Client: My target is a DUF1907 domain-containing protein from Strongyloidea.

Target sequence: MGDLGVSAQPGPGEVVHIKCSQRIGKESFPQCIQESLARHYGQSCVSLAGIFALLRGNASVHIAPDFPDKSFRSREEFDQWLQIFNLSAPLICASVINSYDPGFGLRMHHTHCYSSHNDAGHFNNDITPETVEYEGWFTAAEKIYRID

Starting nanobody, numbered sequentially like the target: DVQLVESGGGLVQPGGSLRLSCAASGRTSSIDGMGWFRQAPGKEREFVVAINRGGITVDAVSLEGRFTISRDNAKNTVYLQINSLRPEDTAVYYCASAEEFVPIGVLSSSFYDYWGQGTLVTVSS

In silico complex, binder last:
Amino acid sequence: MGDLGVSAQPGPGEVVHIKCSQRIGKESFPQCIQESLARHYGQSCVSLAGIFALLRGNASVHIAPDFPDKSFRSREEFDQWLQIFNLSAPLICASVINSYDPGFGLRMHHTHCYSSHNDAGHFNNDITPETVEYEGWFTAAEKIYRID
Amino acid sequence: DVQLVESGGGLVQPGGSLRLSCAASGRTSSIDGMGWFRQAPGKEREFVVAINRGGITVDAVSLEGRFTISRDNAKNTVYLQINSLRPEDTAVYYCASAEEFVPIGVLSSSFYDYWGQGTLVTVSS
């Protein structure tokens, strides 16, 4: 049924401006967004791409070195291979968030960040839930078809 | 059922500020998203800002950050702070609630399950 009052739906060019202060749950900022998309859209693939800043607080960030020379035997061995850093705000992050993977091998969310100290890496989560502040700008993306 | 009652509208001068309130009653434990829309005479209803139970907010970029939402979960109330009021902000402001909060979904009026009756804000020079 059509509705004259409906003005927004997922599509290219729509900008969503998101702000958050204090994290109440365990899920990271991009993970919370991803889970809300997944719950609402089910098997309909909706993607957001954007930039967010950690304006206040600290974050856990990791850098994976070059390809490992050996197979990992456990999660603990894998974690030792990763280099994990505690970085202070401000951090600028680029993020792609997907509601559902229809078989393309998409990550449900993937976030890279850059610090004021010229470090770059993968954003894990803030580690200061009571003081953290986020601000982000996301756009909806069209479905991506692979043409090889 | 959820009932929403807005308050705080009125006549204000350009450049002034105004704070609107929206109190929810009824099945308030089911509410996650709460938001504000506005409708100027002769125009379509327009998204202003929304907030979830956890404090995540989404706002309309075109409104240039002049509209700030806050939420008191203990009182089941959301507030809309409007700063630097302009004549173009004259509208009926509506509160709405939903059981979900989805950042892109909250922009649509069809996302919301319950609506208040609205409160009039008039900005006149």

Consultant: All the structures here are modelled, so every binding effect is a prediction, not a measurement.

Client: The first step is Val102Ile + Ile104Asn, in the nanobody's CDR3. Val102 rests on target Ser36, Leu37 and His40, and Ile104 on target Pro10, Val16, Tyr41 and Ala140. What's the binding verdict?

Consultant: Unfavorable: much weaker predicted binding, with no reliable pose. Polar asparagine probably suits that hydrophobic patch poorly, though the larger Ile102 could contribute.

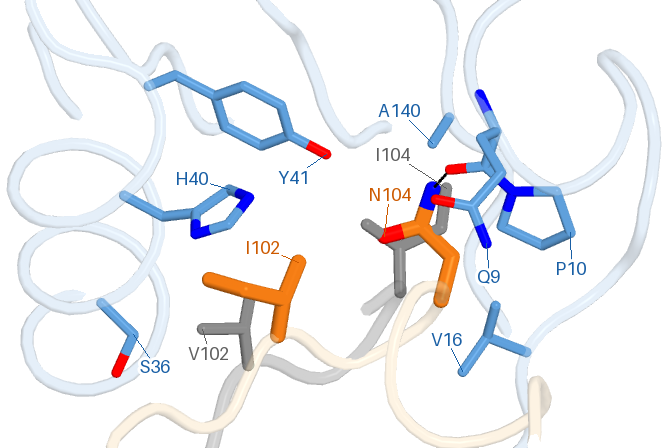
Val102Ile + Ile104Asn near target Pro10, Val16, His40 and Tyr41, with old side chains gray, new ones orange and target residues blue. Only one of the repeated predictions is pictured each time, with dashes for its possible hydrogen bonds; a bond that most other predictions lack is treated as absent in the text.

Client: Pro103 lies against target Ile18 and Ile33, next to Ile104's patch. Would Pro103Phe + Ile104Leu be expected to raise or lower binding?

Consultant: It is predicted to lower it, by a lot. The complex cannot be modelled with confidence. Both replacements are hydrophobic, so shape may be the problem, particularly a bulky ring replacing compact proline.

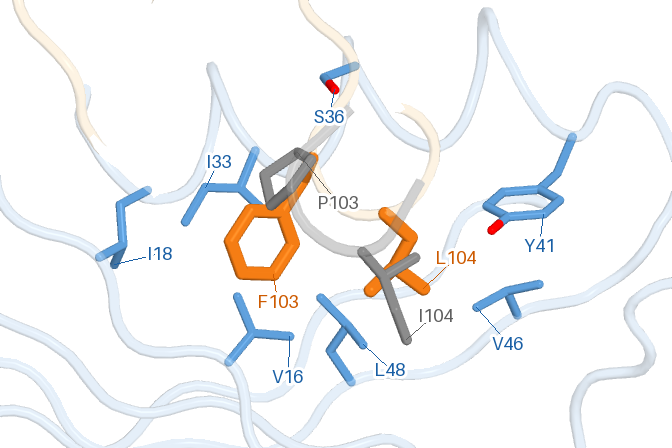
Pro103Phe + Ile104Leu near target Ile18, Ile33 and Tyr41.

Client: Val58 in CDR2 touches target Val16, and Glu100 in CDR3 hydrogen-bonds to target His40. Is Val58Asn + Glu100Asn bad news?

Consultant: Yes, predicted binding suffers badly, and no dependable pose emerges. One replacement makes a hydrophobic contact polar and the other shortens a hydrogen-bonding side chain. Either could be responsible.

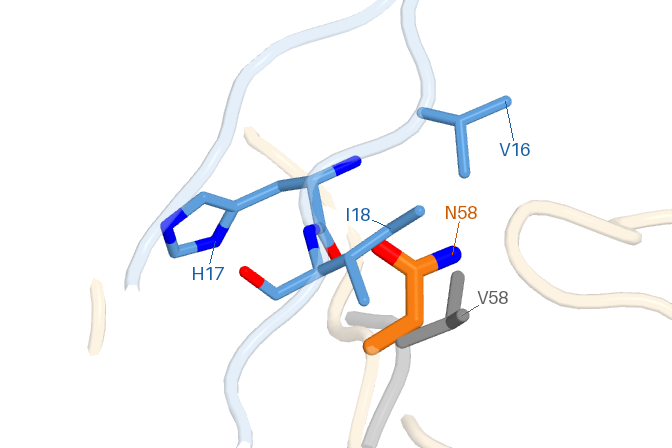
Val58Asn near target Val16, His17 and Ile18, with the variant overlaid on the earlier pose.

Client: Ser108 in CDR3 only grazes target Ala8. Does Ser108Leu leave predicted binding intact?

Consultant: No, it impairs predicted binding. Leucine still just grazes Ala8. Val102 gains target Tyr41 but loses Leu37, Ile104 loses target Val16, and framework Val61 loses target Val15. The extra bulk seems to disturb existing packing.

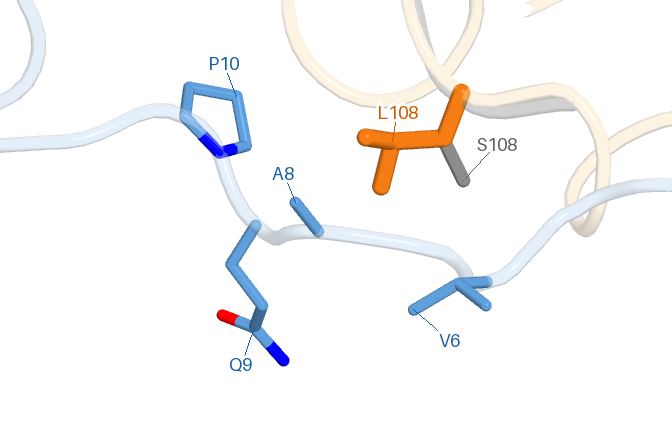
Ser108Leu near target Ala8 and Pro10.

Client: Asp59 in CDR2 packs against target His17 and hydrogen-bonds to it through both backbone and side chain. Ser110 in CDR3 skims target Asp3. What would you expect from Asp59Tyr + Ser110Ile?

Consultant: I would expect far weaker binding. The model finds no convincing placement. Tyrosine may crowd the backbone pairing, but I can't separate its effect from isoleucine's.

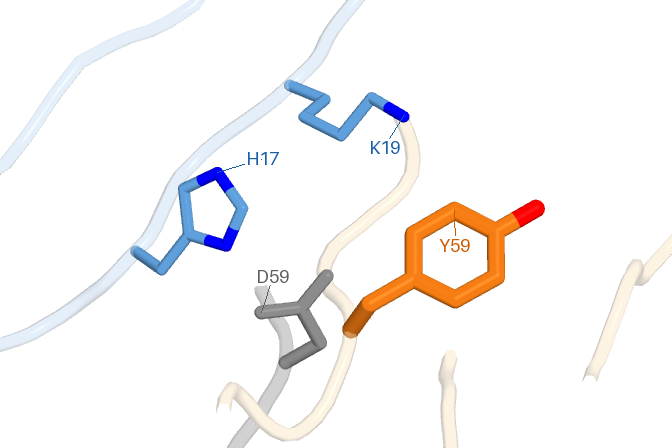
Asp59Tyr near target His17 and Lys19.

Client: What's the verdict on Ile104Val alone, where isoleucine meets target Pro10, Val16, Tyr41 and Ala140?

Consultant: Indifferent: no real change in predicted binding. Valine keeps Ala140 and trades the others for target Leu48. The patch apparently accepts a smaller branched hydrophobe. The starting sequence remains the best design so far.

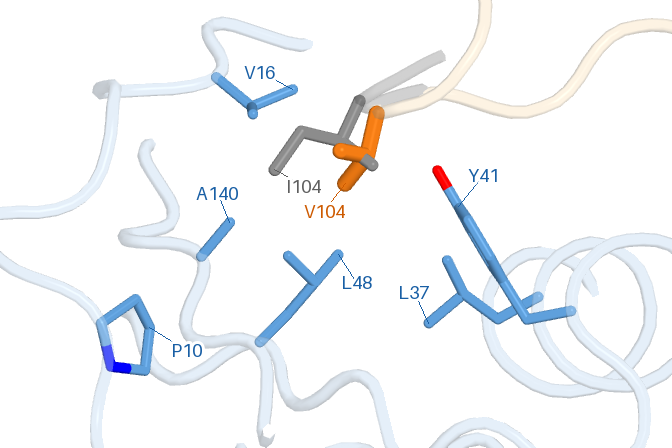
Ile104Val near target Pro10, Tyr41, Leu48 and Ala140.

Client: Back to Asp59 on target His17 and Ser110 by target Asp3. Would Asp59Asn + Ser110Met be expected to raise or lower binding?

Consultant: Lower it, according to the prediction. Asn59 keeps the backbone pairing, also bonds to His17's backbone, and packs against target His17 and Lys19. Met110 finds no lasting partner. Val102 loses target Leu37 and Ile104 loses target Val16, so disturbed CDR3 packing may explain the decline.

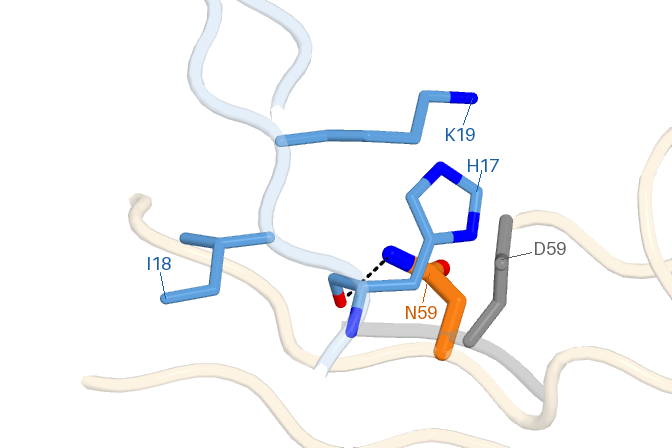
Asp59Asn near target His17, Ile18 and Lys19.

Client: Is Asp59Gly + Pro103Val bad news? It alters the residues holding target His17, Ile18 and Ile33.

Consultant: No, the prediction is about neutral. Gly59 keeps the backbone bond to His17, and Val103 covers both isoleucines, although Ile104 loses target Tyr41. This suggests the backbone matters more than the side chain at 59, and that another compact hydrophobe fits at 103.

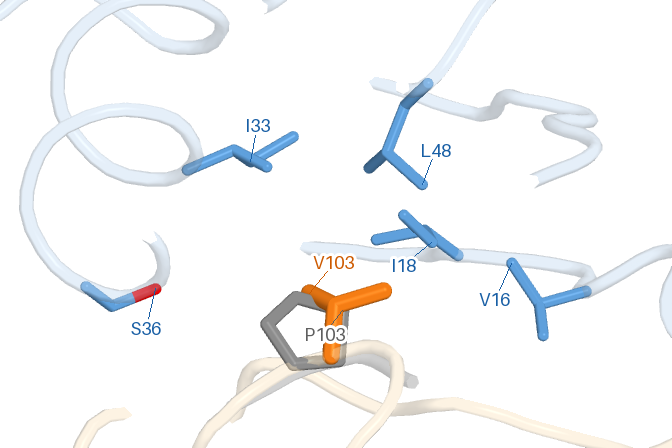
Pro103Val near target Ile18 and Ile33.

Client: Gly105 in CDR3 scarcely reaches target Tyr41. Does Gly105Val leave predicted binding intact?

Consultant: Yes, and it improves predicted binding. Val105 lies against target His40 and Tyr41, while Ile104 gives up Tyr41. Valine probably covers ring surfaces that glycine leaves exposed. This becomes the best design so far.

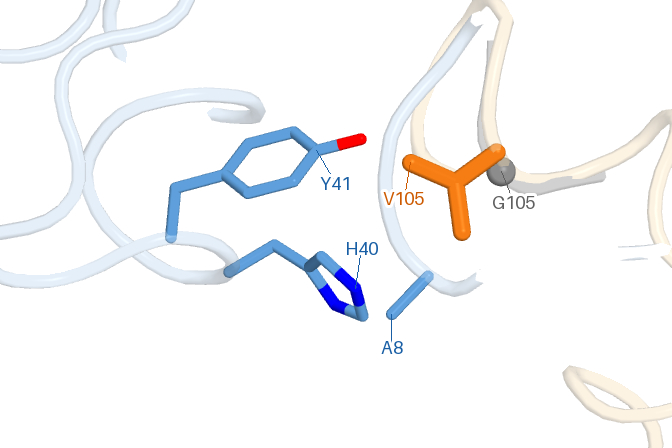
Gly105Val near target Ala8, His40 and Tyr41.

Client: With Val105 in place, Ser108 has no consistent target contact. What would Ser108Phe do?

Consultant: It is expected to weaken binding sharply, and the pose becomes uncertain. Together with the leucine result, this suggests that large hydrophobes fit poorly here.

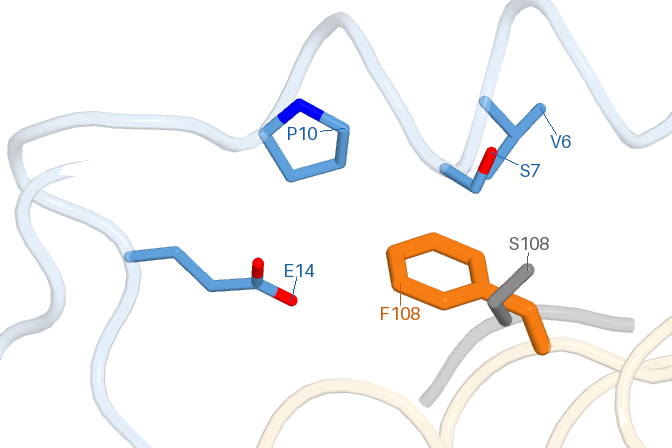
Ser108Phe near target Val6, Ser7, Pro10 and Glu14.

Client: Val58 still touches target Val16, while Glu100 now only brushes target His40. Your verdict on Val58Met + Glu100Val?

Consultant: Unfavorable: far weaker predicted binding, without a trustworthy pose. Methionine may be too long for valine's place, or losing the polar glutamate may be costly.

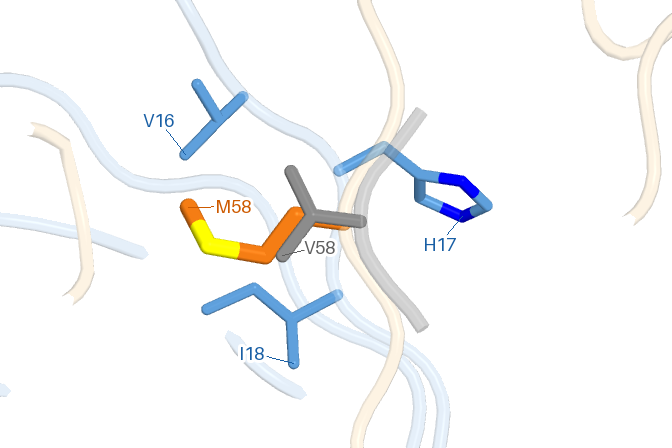
Val58Met near target Val16, His17 and Ile18.

Client: Gly55 in CDR2 hardly touches target Lys19 and Cys20, and Phe111 in CDR3 leans on target His40. Would Gly55Met + Phe111Leu be expected to raise or lower binding?

Consultant: It is predicted to raise it. Met55 reaches target Gln22 and Ile24, while Leu111 has no persistent contact. Methionine's added packing is a plausible cause, but the replacements come together. Both carry forward in the best design so far.

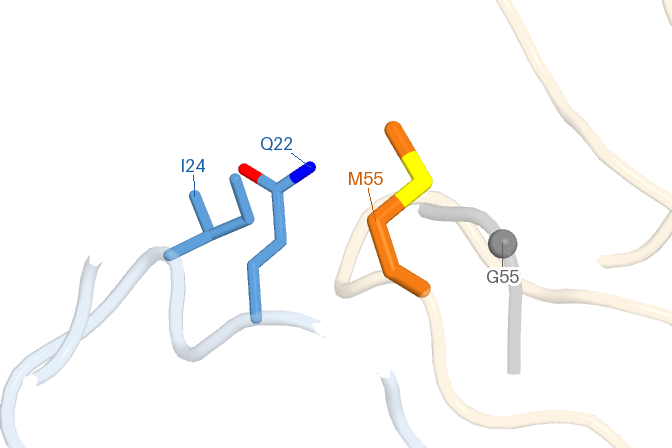
Gly55Met near target Gln22 and Ile24.

Client: Starting from that methionine on target Gln22 and Ile24, is Met55Asp bad news?

Consultant: Yes, predicted binding suffers. Aspartate loses both contacts and only skims target Lys19, Cys20 and Ser21. This single replacement suggests that a long nonpolar side chain suits the spot better than a short charged one, so Met55 stays.

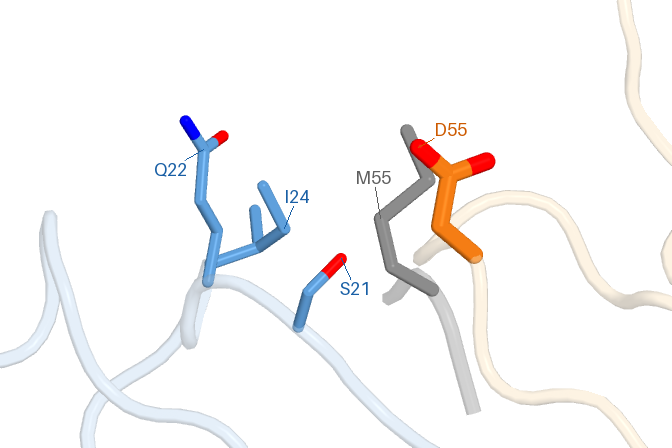
Met55Asp near target Ser21, Gln22 and Ile24.

Client: Pro103 sits on target Ile18 and Ile33, and Ile104 now on target Pro10, Leu37, Tyr41 and Ala140. Does Pro103Asn + Ile104Phe leave predicted binding intact?

Consultant: No, predicted binding is severely impaired, with no credible pose. Asparagine brings polarity to a hydrophobic surface, and phenylalanine may overfill the neighboring space.

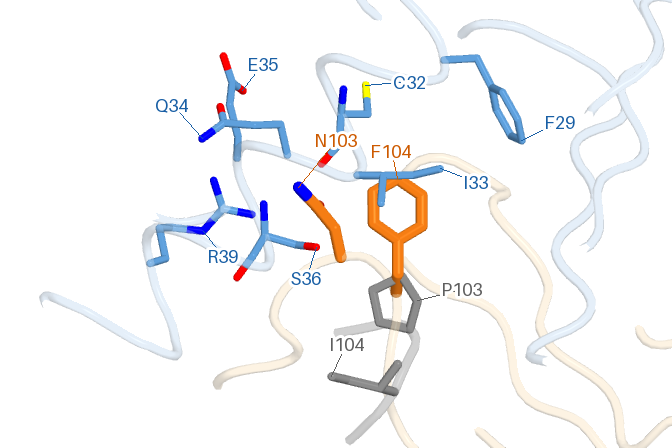
Pro103Asn + Ile104Phe near target Cys32, Ile33 and Ser36, with the variant overlaid on the earlier pose.

Client: Val58 meets target Val16, and Phe101 in CDR3 makes only glancing contact with target Ser36. What do you expect from Val58Arg + Phe101Leu?

Consultant: Much weaker binding is predicted. The nanobody has no well-defined placement. Long, charged arginine seems a poor partner for Val16, but the replacement at 101 could matter as much.

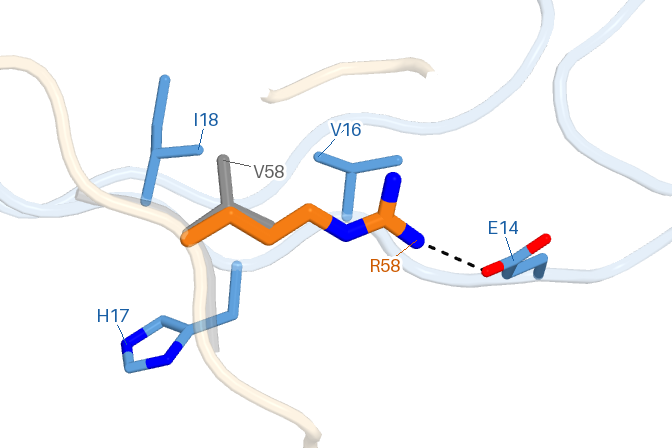
Val58Arg near target Glu14, Val16, His17 and Ile18.

Client: And the verdict on Val58Leu + Pro103Tyr, at the contacts with target Val16, Ile18 and Ile33?

Consultant: Unfavorable: predicted binding falls steeply, and the pose is unresolved. As with phenylalanine, an aromatic ring at 103 may be too large, though leucine could also fit badly.

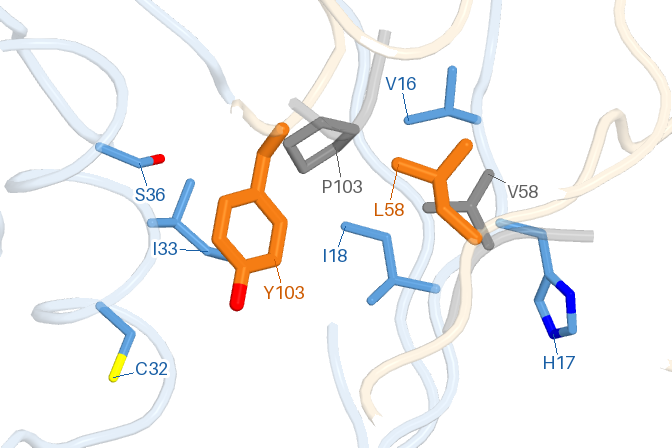
Val58Leu + Pro103Tyr near target Val16, Ile18 and Ile33.

Client: Phe101 only brushes target Ser36. Would Phe101Leu alone be expected to raise or lower binding?

Consultant: It is predicted to lower it greatly. Leucine also brushes Ser36, but its neighbors shift. Glu100 swaps a hydrogen bond to target His40 for a salt bridge to target Arg39, and Val102 loses Ser36. Ile104 and Leu107 gain target Thr139 and Val16, respectively. These contacts don't readily explain so large a drop; perhaps phenylalanine supports the loop's shape. It also means Arg58 need not account for the earlier paired result.

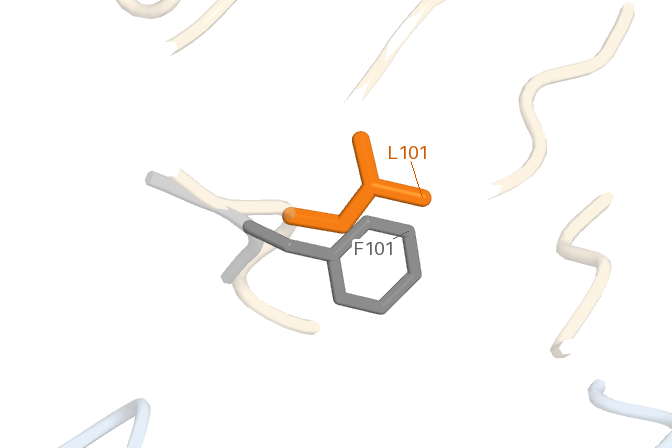
Phe101Leu, with no target residue close enough to be drawn.

Client: Ile104 touches target Pro10, Leu37, Tyr41 and Ala140, while Leu107 in CDR3 currently has no stable contact. Is Ile104Val + Leu107Arg bad news?

Consultant: No, good news: predicted binding rises. Val104 sits against target Pro10, Tyr41 and Leu48. Arg107 forms a salt bridge with target Glu14, hydrogen-bonds to the backbone of target Val15, and packs along Glu14 and Val16. Val61 gains contact with target His17, while Val102 loses target Ser36. Ile104Val alone was neutral earlier, which points toward arginine, although that was in a different background. Both replacements are kept.

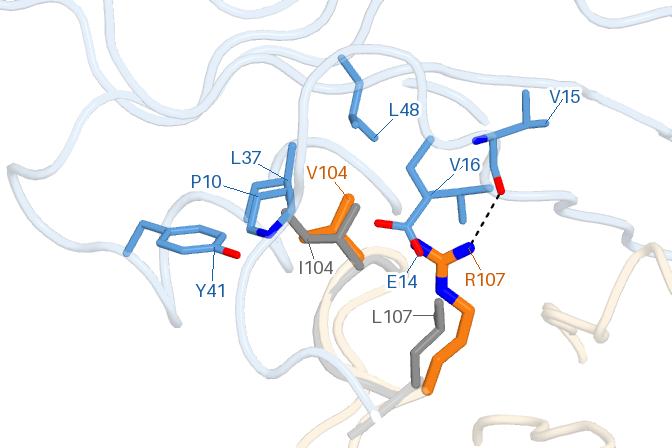
Ile104Val + Leu107Arg near target Pro10, Glu14, Val15, Val16, Tyr41 and Leu48.

Client: Which design is best overall?

Consultant: This last one, carrying Gly55Met + Ile104Val + Gly105Val + Leu107Arg + Phe111Leu. Its modelled interface is confident, and it is predicted to bind far better than the start.

Final sequence: DVQLVESGGGLVQPGGSLRLSCAASGRTSSIDGMGWFRQAPGKEREFVVAINRGMITVDAVSLEGRFTISRDNAKNTVYLQINSLRPEDTAVYYCASAEEFVPVVVRSSSLYDYWGQGTLVTVSS

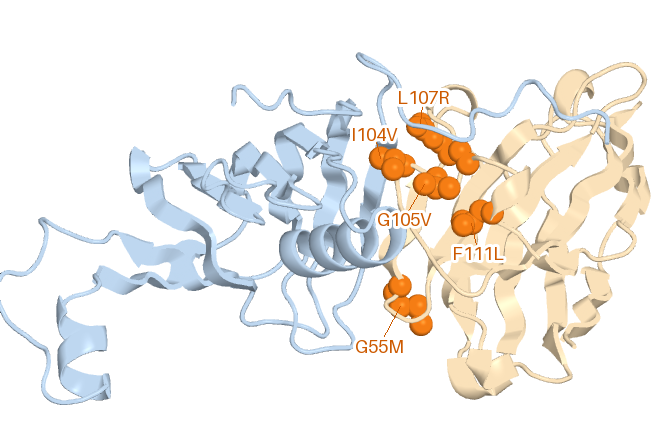
The final complex, with the target pale blue, the nanobody pale orange and side chains that differ from the start as orange spheres.

Client: So what does this target want from a binder?

Consultant: The predictions favor two gripping surfaces. CDR2 pairs with a target strand through backbone hydrogen bonds, Thr57 to Lys19 and Asp59 to His17. In the final model, Asp59 also forms a salt bridge with target Lys19, though glycine was tolerated in one pair. Hydrophobic side chains flank this pairing: Val58 on target Val16, Ile56 on target Cys20 and Cys32, and the long Met55 on target Gln22 and Ile24.

In CDR3, they favor compact hydrophobes: proline or perhaps valine at 103 against target Ile18, valine or isoleucine at 104 by target Pro10 and Tyr41, and valines at 102 and 105 against target His40. Polar partners complete the fit, with Glu100 bonding to target His40 and Arg107 pairing with target Glu14.

The predictions argue against aspartate at 55, large hydrophobes at 108, and trading Phe101 for leucine, despite how little it touches the target. Replacing Val58 or Glu100, or putting aromatics or asparagine at 103 or 104, also looks risky, though that evidence comes only from paired replacements.